Researcher: The starting design is a 71-residue minibinder against a DUF3194 domain-containing protein from the TACK group of archaea.

The target reads: MTKDTFTDKLIEELCVLAEKTIRSYIFSKFSISDILYFNITVDAHLLDDGQLTFDVNVELTLHPKFSQNDVEAVINEAVEKCFKELDKRMSNVEFM

The binder starts as: SVEEVEELVELEGIPFVVTTITEIEGDGGEIHVRYILTDLLDDADEDEASLTVTVNIAYLYDADGKRYPLN

The two are predicted to dock like this:
Amino acid sequence: MTKDTFTDKLIEELCVLAEKTIRSYIFSKFSISDILYFNITVDAHLLDDGQLTFDVNVELTLHPKFSQNDVEAVINEAVEKCFKELDKRMSNVEFM
Amino acid sequence: SVEEVEELVELEGIPFVVTTITEIEGDGGEIHVRYILTDLLDDADEDEASLTVTVNIAYLYDADGKRYPLN
């Protein structure tokens, strides 16, 4: 049985979930008034063997009172949270 | 198919232009969401008043849904 794990609908759902999770986390950590530019790119690519690559890029431009290391850590946390949410979504797909 | 939507959105009363680009095809998908503060109309005012940080992280999901890093 092919599990049809990564259908078009699921891929869309995963991309939306990833973007939403990252966005929500960032907005919970920074005041909206400190954000000048915020860009989230989520790119999912289905390979011929049924595997899915999932590439997340986050660019955040803030008021300069923040340190680069602190901001980078928050973004890394947001992305890690998004992948944990994706893992949860995957656990609801019947293939194990 | 590719869809691009641009809209003015207020977040806690602060106006942003939000651009969403969605591309979903049989071999994958991409969502790009960009928030840009509408008050960024005068670059001469604040070039040194900002900090930009970029993070890129990628993973692979196998056909069973198990995740592996793509370092």

How does it sit?

Modeller: The structures and binding effects here all come from computer prediction, with nothing measured. The binder extends the target's sheet on both sides. Its third strand pairs with the target's backbone from Leu36 to Ala44, and its fourth with the stretch from Leu52 to Leu62. Side chains from both reach the target's helices, while the first two strands cover a hydrophobic patch around the target's Ile32. Each mutant is compared with its parent, the best design up to that point.

Researcher: Could Glu25→Arg give the binder a tighter hold on the target?

Modeller: Yes, a tighter hold is predicted. Glu25, in the second strand, only grazes the target's Asp8. Arginine forms a salt bridge with the target's Asp43 and a hydrogen bond to its Ala44 backbone, while binder Asp27 settles against His45. A long, positive side chain plausibly suits this acidic area. This mutant becomes the parent.

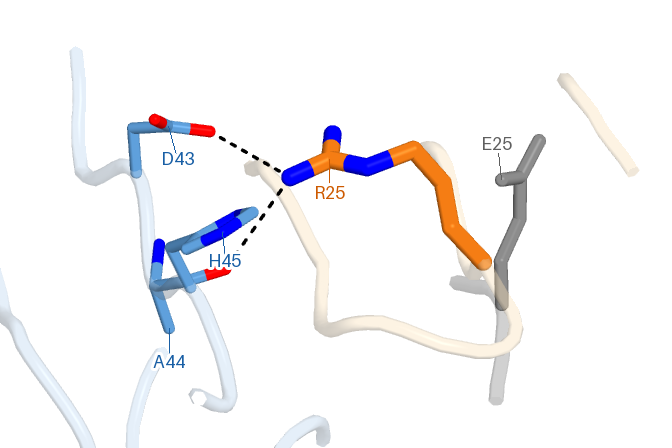
Glu25→Arg near the target's Asp43, Ala44 and His45, with the old side chain gray, the new one orange and target residues blue. Here and below, any dashes link polar atoms that lie close in one sampled model; the description keeps to bonds found in a majority of the models.

Researcher: Would you keep the Ala49→Pro + Asn56→Thr mutant or drop it?

Modeller: Either way; predicted binding doesn't shift. Proline, in a loop, rests more fully against the target's Pro64 than alanine does. In the fourth strand, threonine trades asparagine's hydrogen bonds to the target's Asp55 and Val56 backbone for one to Asn57. The changes may offset each other or both matter little. The parent stays.

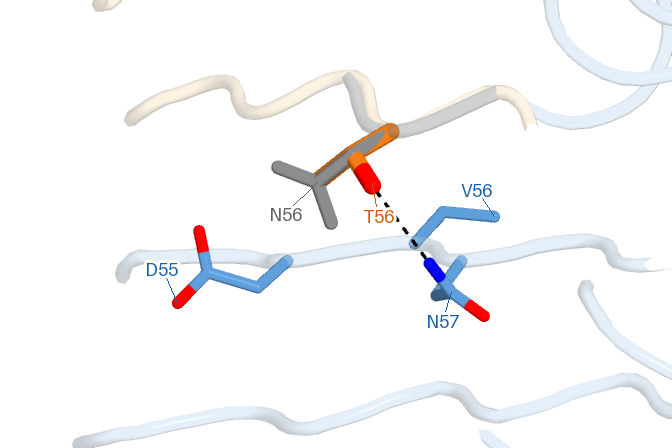
Asn56→Thr with the target's Asp55, Val56 and Asn57.

Researcher: I need a binder at least as good as the parent. Does Leu40→Phe + Tyr59→Met clear that bar?

Modeller: Yes, it is predicted to match the parent, which stays. In the binder's helix, phenylalanine adds the target's Tyr37 to leucine's contact with Leu36. Methionine, in the fourth strand, preserves the backbone pairing with the target's Phe54 and the contact with Phe83, so a ring seems dispensable there. Binder Asn56 loses its bond to the Val56 backbone.

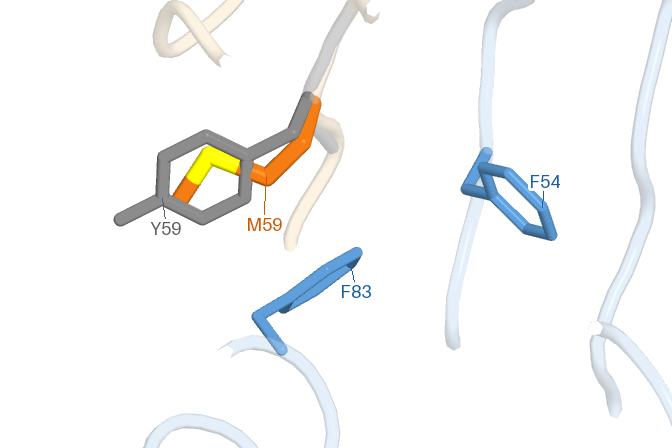
Tyr59→Met with the target's Phe54 and Phe83.

Researcher: If Ile24→Lys + Arg34→Glu were adopted, would it be worth keeping?

Modeller: Yes, predicted binding improves. Ile24, in the second strand, lies against the target's acidic Asp8 and Glu12, whereas lysine makes a salt bridge with Glu12. In the third strand, glutamate keeps arginine's contact with the target's Tyr37 and adds a hydrogen bond to it. Binder Ile31 loses touch with Val16. Either new polar bond could explain the gain, and both mutations join Arg25 in the new parent.

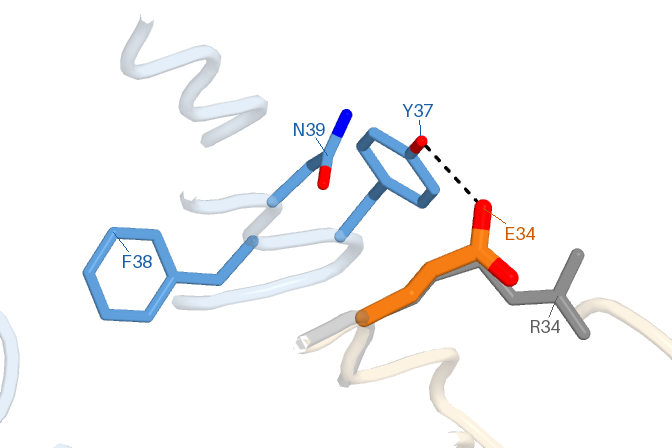
Arg34→Glu with the target's Tyr37, Phe38 and Asn39.

Researcher: Does Ile36→Thr weaken or strengthen the binder's grip?

Modeller: Neither; the modelled grip is essentially unchanged. This third-strand residue still leans on the target's Tyr37, and threonine adds a hydrogen bond to Asn39. The pose shifts, gaining contacts with the target's Glu12, His45 and Leu46 but losing some with Phe27, Ile35 and Ala44, perhaps an even trade. The parent keeps isoleucine.

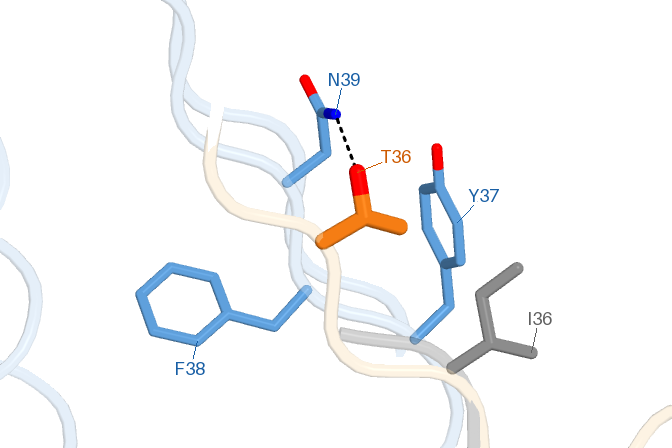
Ile36→Thr with the target's Tyr37, Phe38 and Asn39, the old binder laid onto the new pose.

Researcher: Hypothetically, would the binder be worse or better at holding the target with Asp42→Tyr?

Modeller: Far worse in the prediction, which no longer places the binder reliably. Asp42 sits in the binder's helix and has no lasting contact with the target, so the contacts don't explain this. A bulky ring in place of a small acid might disturb the binder's own fold. Aspartate stays.

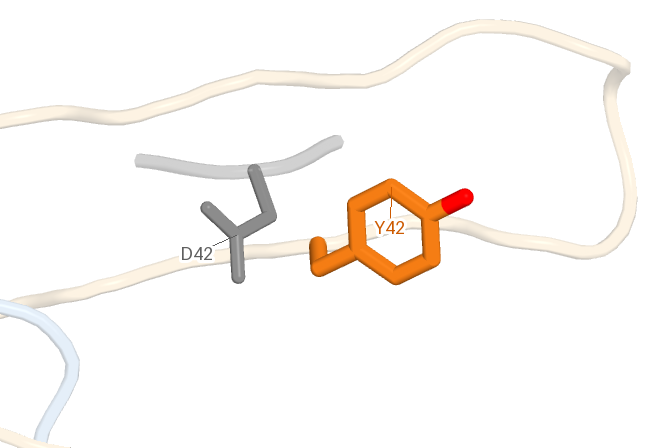
Asp42→Tyr laid onto the parent's pose, with no target residue close enough to draw.

Researcher: Could Ile31→Val tighten the hold?

Modeller: No, the predicted hold stays similar. From the third strand, isoleucine touches the target's Cys15, Glu19 and Val42. The shorter valine touches Cys15, Val16 and Glu19 and retains the backbone bond to Val42. The extra methyl group appears to contribute little, and the parent is unchanged.

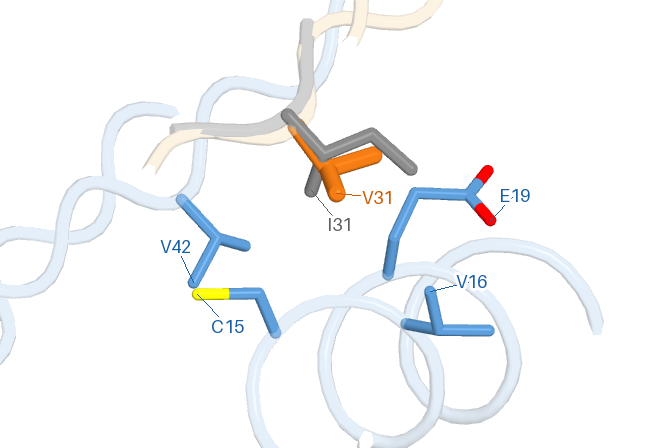
Ile31→Val with the target's Cys15, Val16, Glu19 and Val42.

Researcher: Would you keep Arg67→Gln or drop it?

Modeller: Drop it; predicted binding suffers. Arg67, in the fifth strand, lies against the target's Phe83 and forms a salt bridge with Asp87. Glutamine still touches both and hydrogen-bonds to them, but it is uncharged, which suggests the charge pairing matters. Binder Tyr61 also loses its packing against Phe83, and Asn56 its bond to Asp55.

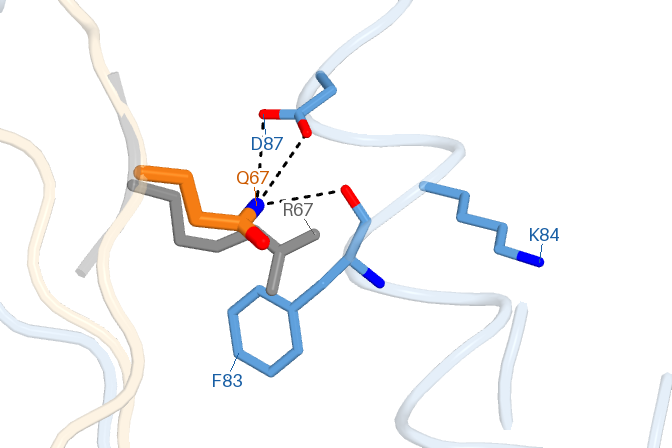
Arg67→Gln with the target's Phe83, Lys84 and Asp87.

Researcher: Is Tyr61→Arg at least as good as the parent?

Modeller: No, it is predicted to fall short, so tyrosine stays. From the fourth strand, Tyr61 nestles among the target's Phe54, Phe83, Leu86 and Met90, hydrogen-bonding to Asp87 and the Phe83 backbone. Arginine gains salt bridges with Asp87 and Glu94, but of those hydrophobic partners it retains only Met90. Binder Ile57 and Tyr59 pick up some packing, while Arg67 loses Phe83. Charge apparently cannot make up for the ring in this pocket.

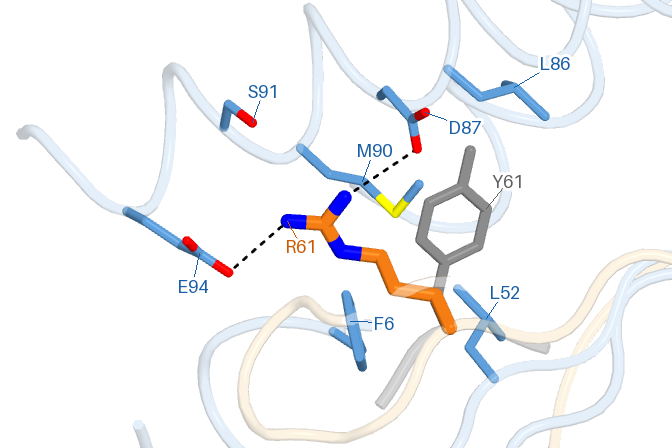
Tyr61→Arg with the target's Phe6, Leu52, Leu86, Asp87, Met90, Ser91 and Glu94.

Researcher: Would Thr22→Ile + Gly29→His be worth adopting?

Modeller: No, predicted binding declines, and the parent stays. Position 22, in the second strand, has no consistent target contact either way. Histidine, at the start of the third strand, keeps glycine's backbone bond to the target's Ala44, hydrogen-bonds to Asp8 and touches Ile11. However, binder Arg25 loses its bond to Ala44, Asp27 leaves His45, and Ile31 stops packing against Val42. Those losses may outweigh the gains, though neither mutation can be singled out.

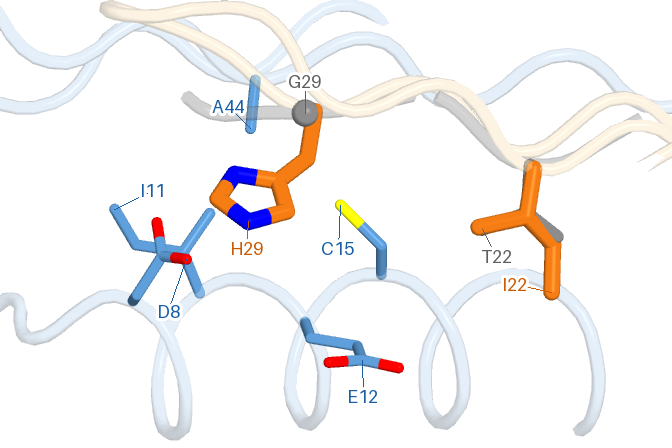
Thr22→Ile + Gly29→His with the target's Asp8, Ile11, Glu12, Cys15 and Ala44.

Researcher: Does Ile31→Thr strengthen the grip or weaken it?

Modeller: Neither, by prediction, so isoleucine stays. The more polar threonine packs against only the target's Cys15, and its backbone bond moves from Val42 to Ala44. Neighboring binder residues gain contacts with Asp43, His45 and Leu46, while Arg25's salt bridge and contacts with Phe27 and Ile35 disappear. This strand seems able to settle in more than one way.

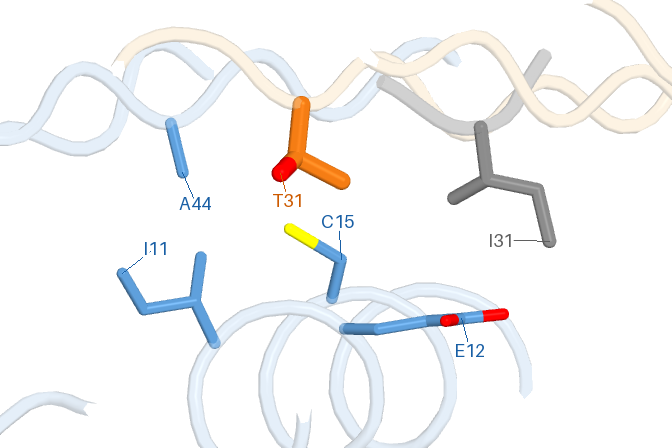
Ile31→Thr with the target's Ile11, Glu12, Cys15 and Ala44, the old binder laid onto the new pose.

Researcher: Suppose the binder carried Thr22→Ile + Leu60→Val. Would it gain or lose affinity?

Modeller: Neither is expected, and the parent stays. Ile22 just brushes the target's Glu12. Valine, in the fourth strand, meets the target's Gln51 and Thr53 as leucine does, so a shorter side chain seems sufficient. Binder Leu70 loses Thr53, and Ile31 regains Val16.

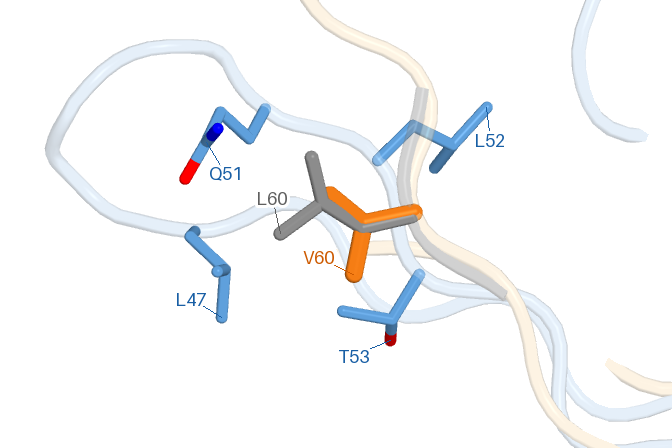
Leu60→Val with the target's Leu47, Gln51, Leu52 and Thr53.

Researcher: Could Gly29→His + Ile31→Val give a tighter hold?

Modeller: No, the computed hold is similar, so neither is carried forward. Both positions keep their backbone bonds. Histidine now rests against the target's Glu12 and Cys15, and valine touches Cys15 and Glu19. His29 and Ile22 have each now appeared in a neutral mutant, so their earlier decline may depend on the combination. The smaller Val31 might leave histidine more room.

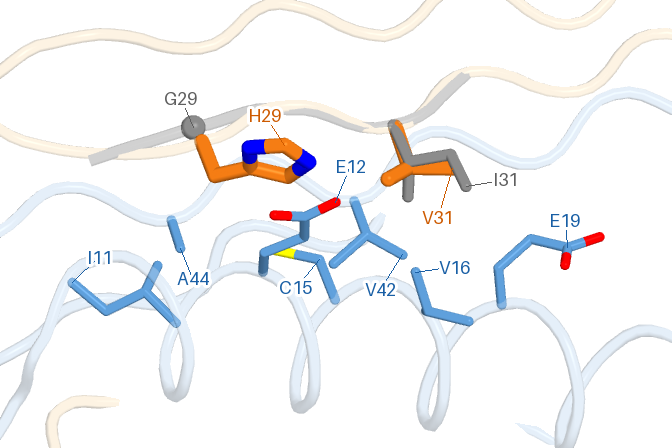
Gly29→His + Ile31→Val with the target's Ile11, Glu12, Cys15, Val16, Glu19, Val42 and Ala44.

Researcher: Keep or drop Leu37→Tyr + Val53→Ile?

Modeller: Drop it; predicted binding suffers badly, and no dependable bound arrangement emerges. In the parent, Leu37 ends the third strand, pairing with and touching the target's Leu36. Val53, in the fourth, pairs with the target's Leu60 and fits against Gln68, Val71, Glu72 and Ile75. Both replacements are larger and could crowd the strand pairing, but either might be responsible.

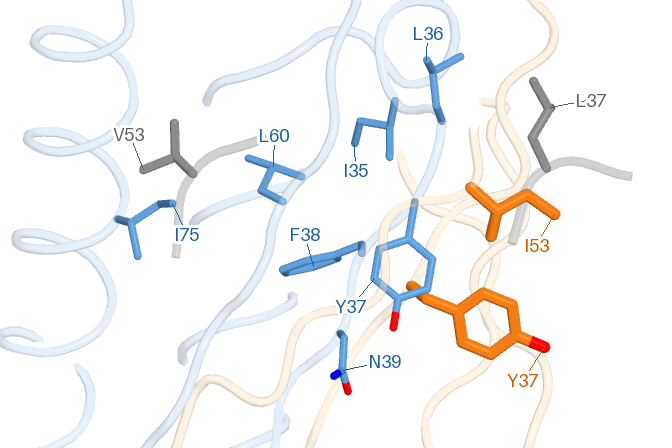
Leu37→Tyr + Val53→Ile laid onto the parent's pose, with the target's Ile35 to Asn39, Leu60 and Ile75.

Researcher: Does Gly29→His + Asp42→Tyr measure up to the parent?

Modeller: No, it is predicted to fall far short and is discarded. Its placement is too uncertain to say whether position 29 still bonds to the target's Ala44. Tyr42 alone has the same effect, whereas His29 is tolerated alongside Val31, so the tyrosine is the likelier cause.

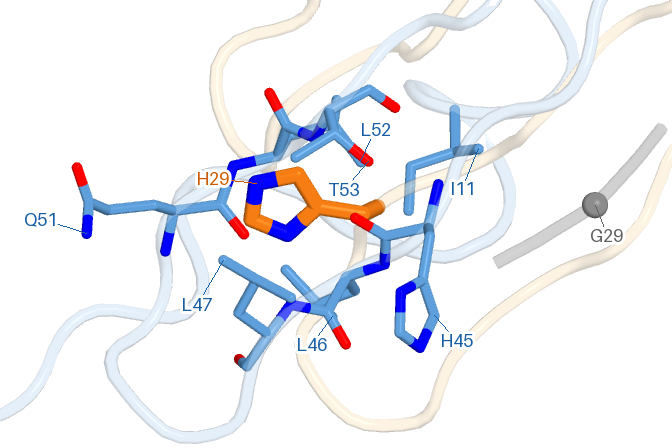
Gly29→His in the mutant laid onto the parent's pose, with the target's Ile11, His45 to Leu47 and Gln51 to Thr53.

Researcher: If Thr38→Leu + Asp42→Tyr were adopted, would it be worth keeping?

Modeller: No, predicted binding declines sharply, again without a trustworthy complex. Both positions lie in the binder's helix, and neither holds the target in the parent. Leucine doesn't rescue Tyr42, and its own effect is unknown.

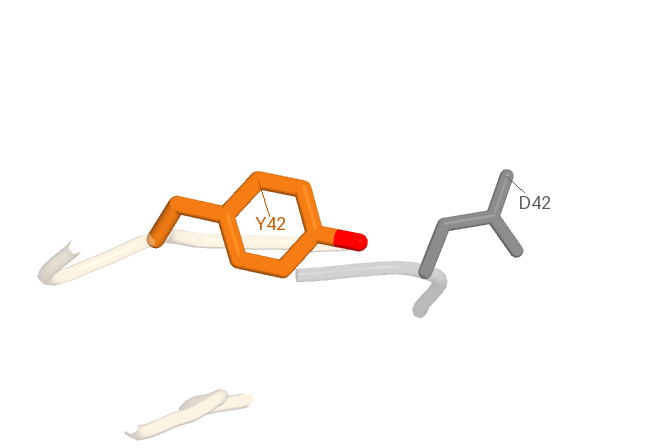
Asp42→Tyr in the mutant laid onto the parent's pose, with no target residue near enough to draw.

Researcher: Does Ala49→Asp weaken or strengthen the grip?

Modeller: Neither; the predicted grip hardly moves. Alanine sits against the target's Pro64, while aspartate only skims Leu36, Leu62, His63 and Pro64. With proline also tolerated in an earlier pair, this loop position seems permissive. Alanine stays.

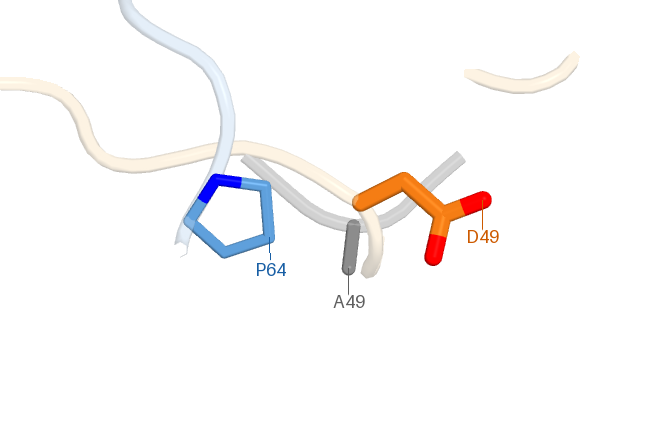
Ala49→Asp beside the target's Pro64.

Researcher: With Ile14→Thr + Leu60→Met, would the binder fare worse against the target, or better?

Modeller: Much worse, according to the prediction, so it is dropped. Ile14, in the second strand, covers the target's Ile32 and Ser33, and threonine holds neither. Binder Glu12 and Phe16 also leave Ile32, and Leu11 leaves Phe27. Methionine keeps leucine's contacts with the target's Gln51 and Thr53. That points to the polar threonine loosening the hydrophobic patch, though it isn't tested alone.

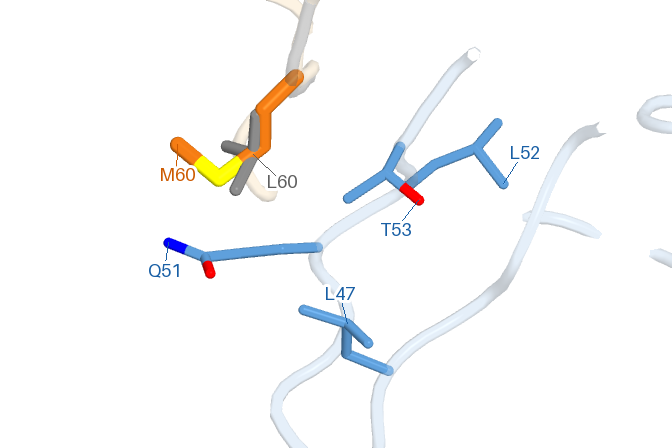
Leu60→Met with the target's Leu47, Gln51, Leu52 and Thr53.

Researcher: Which design comes out best?

Modeller: The one carrying Ile24→Lys + Glu25→Arg + Arg34→Glu. It is predicted to bind better than the start, and its modelled interface is confident.

Its sequence is: SVEEVEELVELEGIPFVVTTITEKRGDGGEIHVEYILTDLLDDADEDEASLTVTVNIAYLYDADGKRYPLN

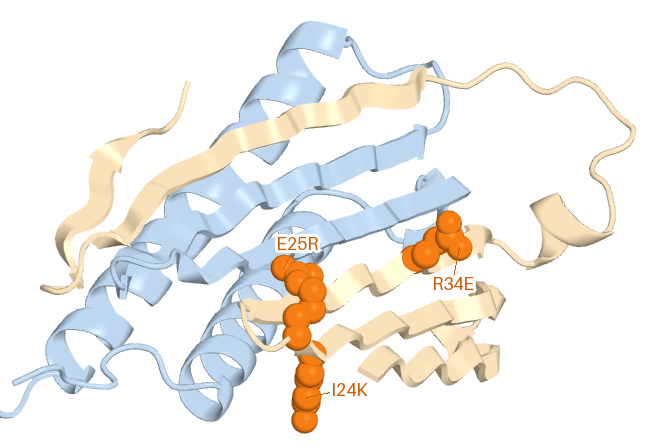
The whole final complex, with the target pale blue, the binder pale orange and the side chains that differ from the start as orange spheres.

Researcher: What does this target want from a binder?

Modeller: The predictions favor pairing with both sheet edges, through binder residues 29 to 37 and 51 to 61, backed by hydrophobic packing. They favor the aromatic Tyr61 in the pocket around the target's Phe83 and Leu86, and probably a nonpolar Ile14, with Leu11 and Phe16, over the target's Ile32.

They also favor positive side chains facing the target's acids: Arg25 by Asp43, Arg67 by Asp87 and possibly Lys24 by Glu12. Lys24 shares its credit with Glu34, a hydrogen-bond acceptor for the target's Tyr37. Binder positions 31, 36 and 49 accept the substitutions tried with little predicted change, as do 40, 56, 59 and 60 within certain pairs.

The predictions argue against trading the ring at 61 for a charge, removing the charge at 67, enlarging 37 and 53 together, or combining Ile22 with His29. Thr14 is suspect, and Tyr42 is best avoided, even though that position makes no steady contact with the target.